# Nanobody substitutions against inosine/xanthosine triphosphatase

Target, inosine/xanthosine triphosphatase: MHQVISATTNPAKIQAILQAFEEIFGEGSCHITPVAVESGVPEQPFGSEETRAGARNRVDNARRLHPQADFWVAIEAGIDDDATFSWVVIDNGVQRGEARSGHAAAARRHSRQSPPGRSAWPGDVPLYRY

Starting nanobody (VHH, numbered sequentially along the chain): EVQLVESGGGLVKPGGSLRLSCAASGFTSIPKLMAWFRQAPGKEREFVSAINWIGATNYADSVKGRFTISRDNAKNSLYLQMNSLRAEDTAVYYCAAAPYFGGPVEDPDDLDYWGQGTLVTVSS

Structure prediction before any mutation:
Amino acid sequence: MHQVISATTNPAKIQAILQAFEEIFGEGSCHITPVAVESGVPEQPFGSEETRAGARNRVDNARRLHPQADFWVAIEAGIDDDATFSWVVIDNGVQRGEARSGHAAAARRHSRQSPPGRSAWPGDVPLYRY
Amino acid sequence: EVQLVESGGGLVKPGGSLRLSCAASGFTSIPKLMAWFRQAPGKEREFVSAINWIGATNYADSVKGRFTISRDNAKNSLYLQMNSLRAEDTAVYYCAAAPYFGGPVEDPDDLDYWGQGTLVTVSS
Repeated sequence: MHQVISATTNPAKIQAILQAFEEIFGEGSCHITPVAVESGVPEQPFGSEETRAGARNRVDNARRLHPQADFWVAIEAGIDDDATFSWVVIDNGVQRGEARSGHAAAARRHSRQSPPGRSAWPGDVPLYRY
Repeated sequence: EVQLVESGGGLVKPGGSLRLSCAASGFTSIPKLMAWFRQAPGKEREFVSAINWIGATNYADSVKGRFTISRDNAKNSLYLQMNSLRAEDTAVYYCAAAPYFGGPVEDPDDLDYWGQGTLVTVSS
């Protein structure tokens, strides 16, 4: 059973984390513990750099507060030029992977909501490298 | 009681290779983190490489592409394959382990257990 800290309490992001981890490790292989941590950036970050910083800060804070886990994961949603996107940061204790999801279509210009479910997870974020 | 015992150090010419081993015993479960550090005469102990329980690795920039860390969880052993050795690689190499993660892996204060070290000398 892999212990995964979600550095967000948002239910859609928690489900995205669980689905991504189970695709790699198998159904029922992971336990997600959500924790509330500060991002150090506005609640709705603007632009890629601010959003990435928020995700990084959440992982840093979650690891500091809950060091006895296997993974620490954050998904931070952001907005730029009328599009939404997310940064994902994953820490496995020795490596940190980061990736950005694609932008939402222009029809979501006024939305500050996180992307739903699996769509918030960029498919190329590795859990580990050899 | 936890013990880490390094072996495989020795004298090697520049460009040569060595393989270090570390036998770990006394852990109740495999440690989440294992690492190699080294200390040259008159210098601070420095990070070389780390590996987690599932095989993910991290390397100091000075050794990337030349050194390969690996572990065998069934034997609770840690290895360092050192290729293309240089004079600046001369140091005492230490095996280190932590049952759980803490701060950054490069910080020696975050490793709980240490071996006695094995000397590697790279010289003509």

All structures and binding changes described here are computational predictions, not experimental observations.

## Candidate 1

The starting binder received two substitutions, K to R at position 32 and T to I at position 57. K32 had formed a salt bridge with target D70, and the backbone of T57 had hydrogen-bonded to target Q95 and R129. The pair was predicted to impair binding, so the starting sequence remained the working design. No reliable binding geometry emerged, and neither substitution could be blamed individually.

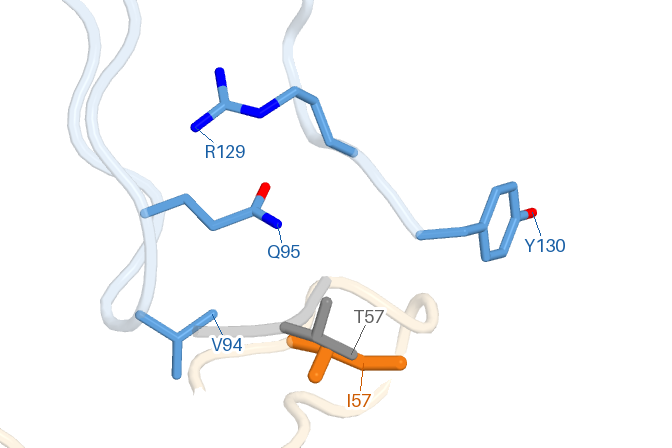
T to I at position 57 (old side chain gray, new orange), with target V94, Q95, R129 and Y130 in blue. Each close-up shows one of several predicted models, with close polar atoms joined by dashes; only those that persist from model to model count as bonds in the text.

## Candidate 2

N to D at position 52 was combined with G to R at position 102. Binder N52 had hydrogen-bonded to the backbone of target N92 and rested against V94, while the binder's G102 backbone had bonded to target R63. This candidate was expected to be a weaker binder and was dropped. The model could not place it confidently. Aspartate lacks asparagine's hydrogen-bond donor, and arginine might repel target R63, so either could have contributed.

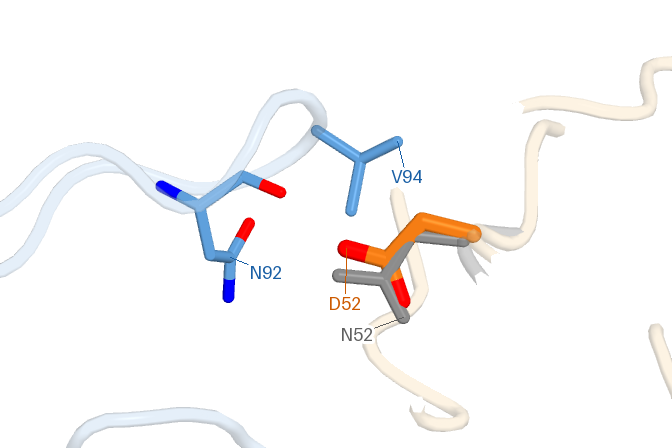
N to D at position 52, overlaid on the earlier pose beside target N92 and V94.

## Candidate 3

In CDR2, A to F at position 56 enlarged a side chain that had touched target Q95 and Y128. The substitution was predicted to improve binding and entered the working design. The ring reached target F71, N92, L127, Y128 and Y130, probably burying nonpolar surface that alanine could not cover. Nearby, binder I54 gained contact with target H2 and D70, while binder W53 lost target F71 but formed a hydrogen bond to D70.

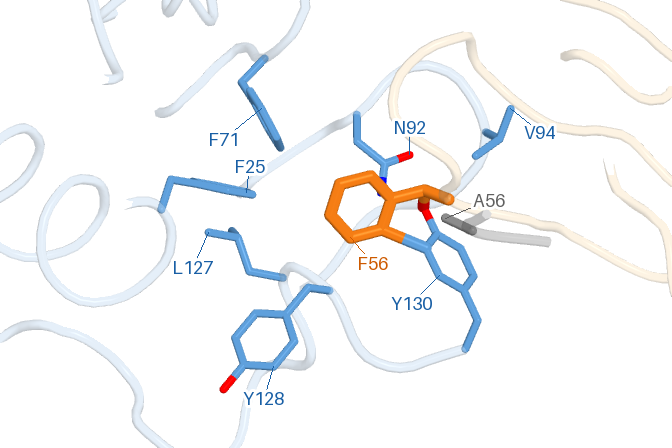
A to F at position 56, among target residues including F25, F71, N92, L127, Y128 and Y130.

## Candidate 4

In CDR3, G to L at position 103 replaced a residue whose backbone had hydrogen-bonded to target R63. By the model, the result was less likely to bind, and glycine stayed. Leucine lay against R63 without the hydrogen bond, suggesting that its bulk or more restricted backbone disturbed the loop's fit.

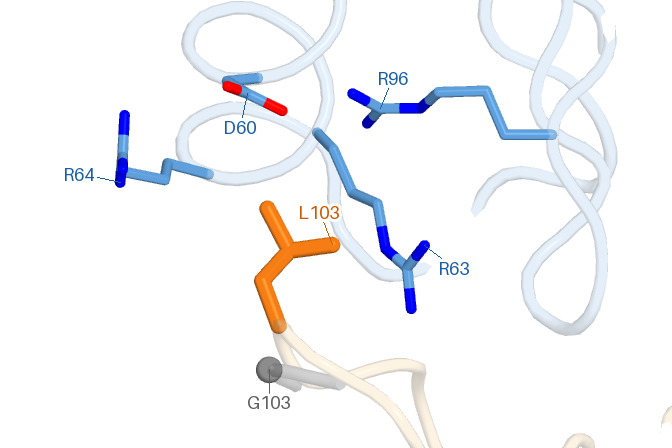
G to L at position 103, with target D60, R63, R64 and R96.

## Candidate 5

Y to L at position 100 exchanged a CDR3 ring that had leaned on target P67 and Q68. This was expected to hurt and was not kept. Leucine touched only Q68, perhaps because the shorter side chain could not span both residues from this loop arrangement.

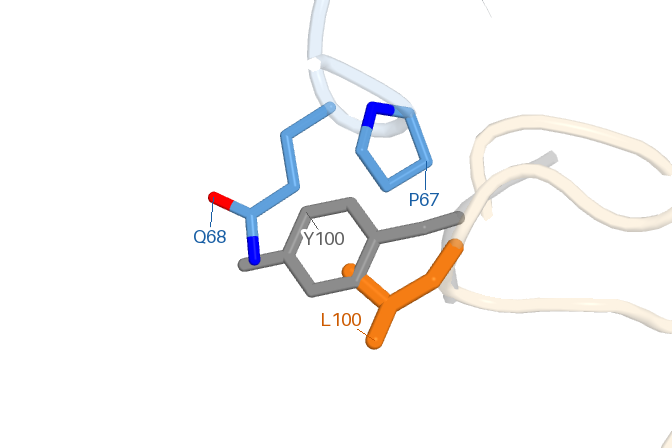
Y to L at position 100, beside target P67 and Q68.

## Candidate 6

Y to L at position 100 and G to L at position 103 were made together. The tyrosine had contacted target P67 and Q68, and the glycine backbone had bonded to target R63. The combination was predicted to impair binding severely and was discarded. It gave no dependable pose, though the outcome was consistent with the two separate penalties accumulating.

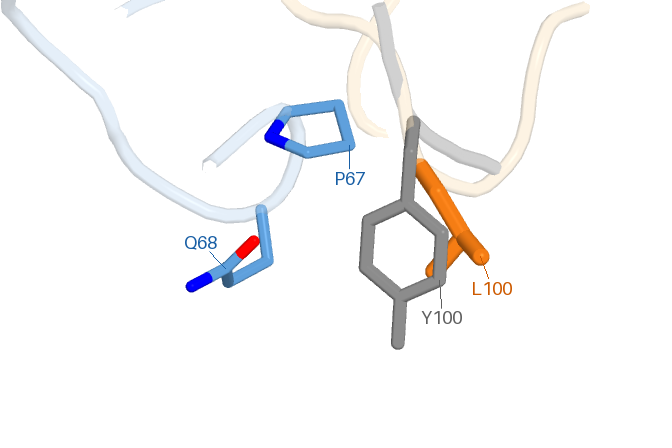
Y to L at position 100, superimposed on the earlier pose with target P67 and Q68.

## Candidate 7

This candidate paired N to G at position 52 with F to P at position 56. Binder N52 had engaged target N92 and V94, and binder F56 had covered the target patch around F71 and Y128. A much weaker binder was expected, and the working design stood. The modelled complex was too uncertain to read, but losing both an amide and a large ring plausibly stripped CDR2 of its hold.

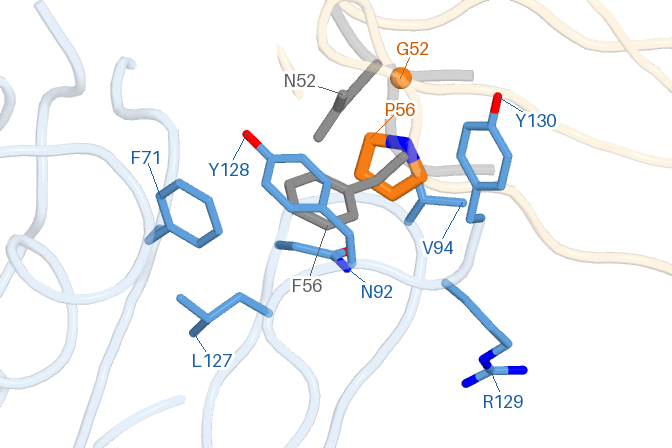
F to P at position 56 and N to G at position 52, near target F71, N92, V94 and Y128.

## Candidate 8

F to K at position 56 put a flexible, charged side chain where the ring had met target F71, N92, L127, Y128 and Y130. The model rated it far less likely to bind, so phenylalanine remained. No trustworthy pose was found, but this largely nonpolar patch would probably offer little compensation for burying a charge.

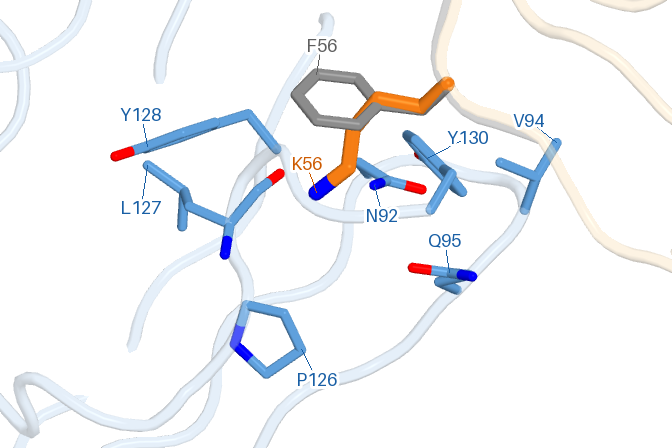
F to K at position 56, overlaid on the earlier pose near target N92, L127, Y128 and Y130.

## Candidate 9

F to G at position 56 accompanied Y to E at position 100. The first ring had occupied the target's F71 patch, and the second had touched target P67 and Q68. The pair was expected to hurt greatly and was rejected. The binder's placement was unresolved. Lost nonpolar contact was a reasonable explanation, although each position's share was unknown.

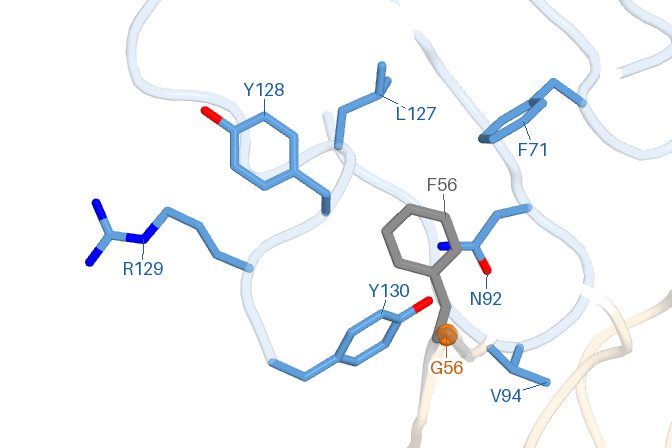
F to G at position 56, superimposed on the earlier pose near target F71, N92, Y128 and Y130.

## Candidate 10

W to S at position 53 came with F to N at position 101. Binder W53 had touched and hydrogen-bonded to target D70. Binder F101 had contacted target W72 and G93 and shared a backbone hydrogen bond with P67. This candidate was expected to be a stronger binder and became the working design.

Binder N101 kept those contacts and added a hydrogen bond to the backbone of target A69, whereas binder S53 only grazed target D70. Binder F56 lost target Y128, and binder G102 lost its bond to target R63. A small amide may have suited the target loop's available backbone groups, but neither substitution was tested alone.

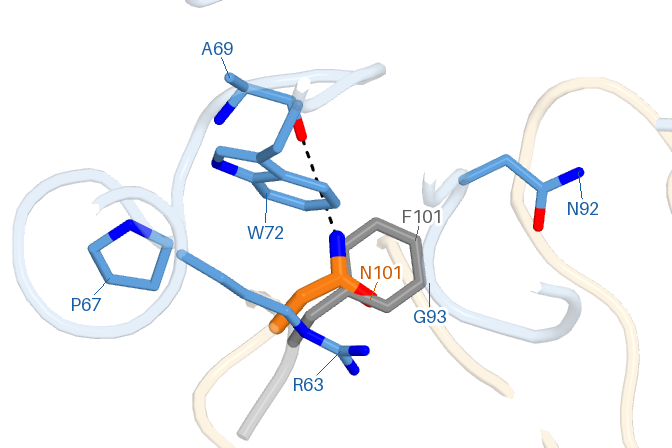
F to N at position 101, with target R63, P67, A69, W72, N92 and G93.

## Candidate 11

G to L at position 103 was tried in the updated design, where the glycine backbone still bonded to target R63. It was again predicted to impair binding and was left out. Simple contact replaced that bond, and binder N101 lost its hydrogen bonds to target P67 and A69, suggesting that the disturbance spread along CDR3.

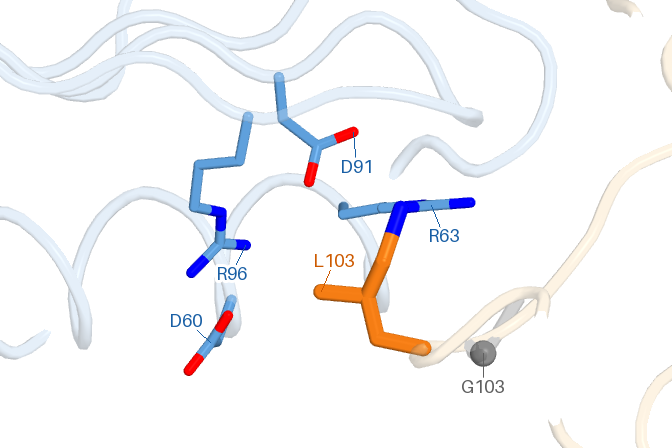
G to L at position 103, with the old binder overlaid on the new pose near target D60, R63, D91 and R96.

## Candidate 12

I to F at position 54 altered a CDR2 residue lying against target H2, D70 and F71. Predicted binding fell sharply, and isoleucine was retained. Phenylalanine touched the same residues, so the contacts did not explain the loss.

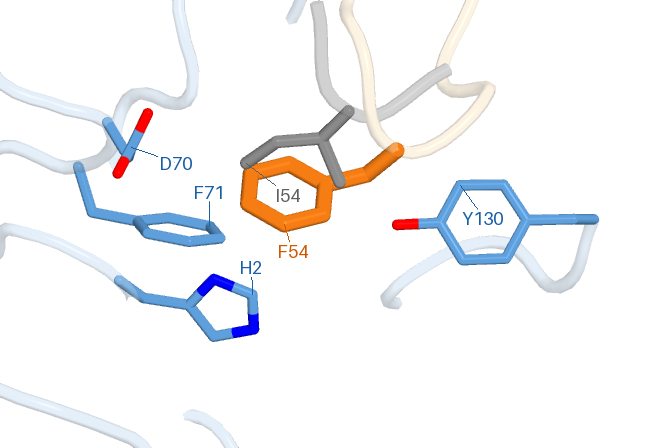
I to F at position 54, with target H2, D70, F71 and Y130.

## Candidate 13

N to S at position 52 shortened the side chain that had bonded to the backbone of target N92 and touched V94. The substitution was expected to hurt and was not adopted. Serine scarcely reached either residue, and binder T57 lost its backbone bond to target Q95. Asparagine's reach probably helped seat this part of CDR2.

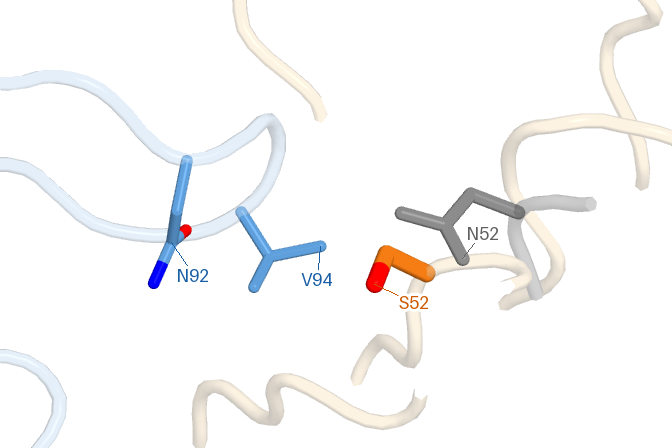
N to S at position 52, beside target N92 and V94.

## Candidate 14

P to D at position 104 changed a CDR3 residue with no lasting target contact. Binding was predicted to stay about the same, and the working design kept proline. Aspartate did not engage the target consistently either, which probably explained the tolerance.

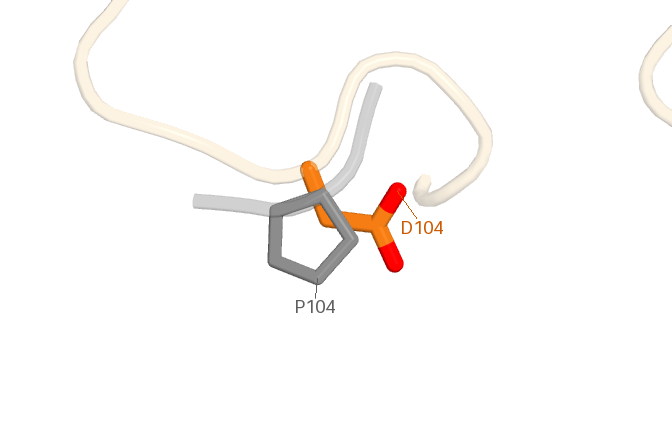
P to D at position 104, with no target residue close enough to show.

## Candidate 15

Y to L at position 100 was repeated, now alongside binder S53 and N101. The tyrosine had still rested on target P67 and Q68. This time the substitution was expected to help, and it was kept. Leucine held both contacts, binder N101 gained packing and another hydrogen bond with target P67, and binder G102 recovered its bond to target R63. The contrast with candidate 5 suggested that the intervening substitutions let CDR3 settle differently around leucine.

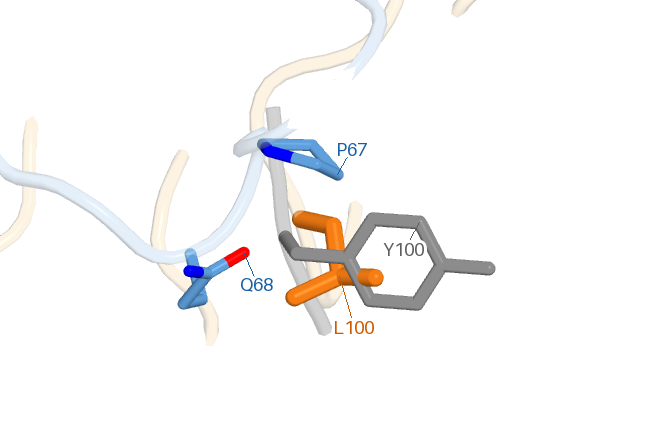
Y to L at position 100, next to target P67 and Q68.

## Final design and what the target favored

The best design overall was: EVQLVESGGGLVKPGGSLRLSCAASGFTSIPKLMAWFRQAPGKEREFVSAINSIGFTNYADSVKGRFTISRDNAKNSLYLQMNSLRAEDTAVYYCAAAPLNGGPVEDPDDLDYWGQGTLVTVSS

It carried F56, S53, N101 and L100 and was expected to be a much stronger binder than the start, with moderate confidence in its modelled interface.

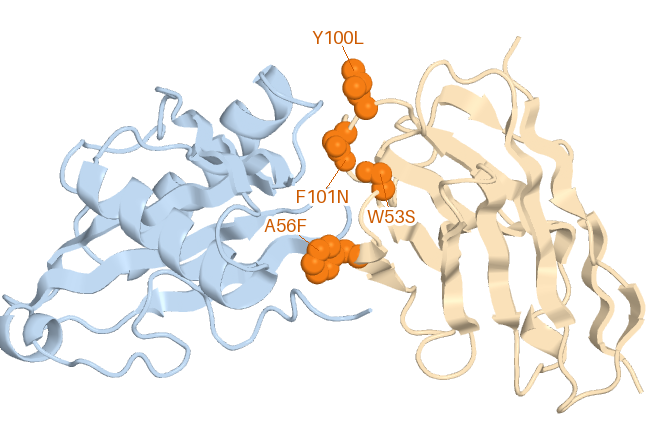
The final complex, with the target pale blue, the binder pale orange and side chains changed from the start as orange spheres.

In CDR2, the predictions favored a large nonpolar ring at position 56 against target F25, F71 and N92, isoleucine at 54 against target H2 and F71, and asparagine at 52 reaching the backbone of target N92. In CDR3, they favored glycine at 103 for backbone bonding to target R63, a partner shared by binder G102. Asparagine at 101, bonded to the backbone of target P67 and A69, was favored together with serine at 53, and leucine at 100 helped only in that setting. The salt bridge from binder K32 to target D70 persisted, as did hydrogen bonds from binder T57 and N58 to target Q95 and V94.

The predictions argued against lysine at binder position 56, phenylalanine at 54, a shorter side chain at 52 and added bulk at 103.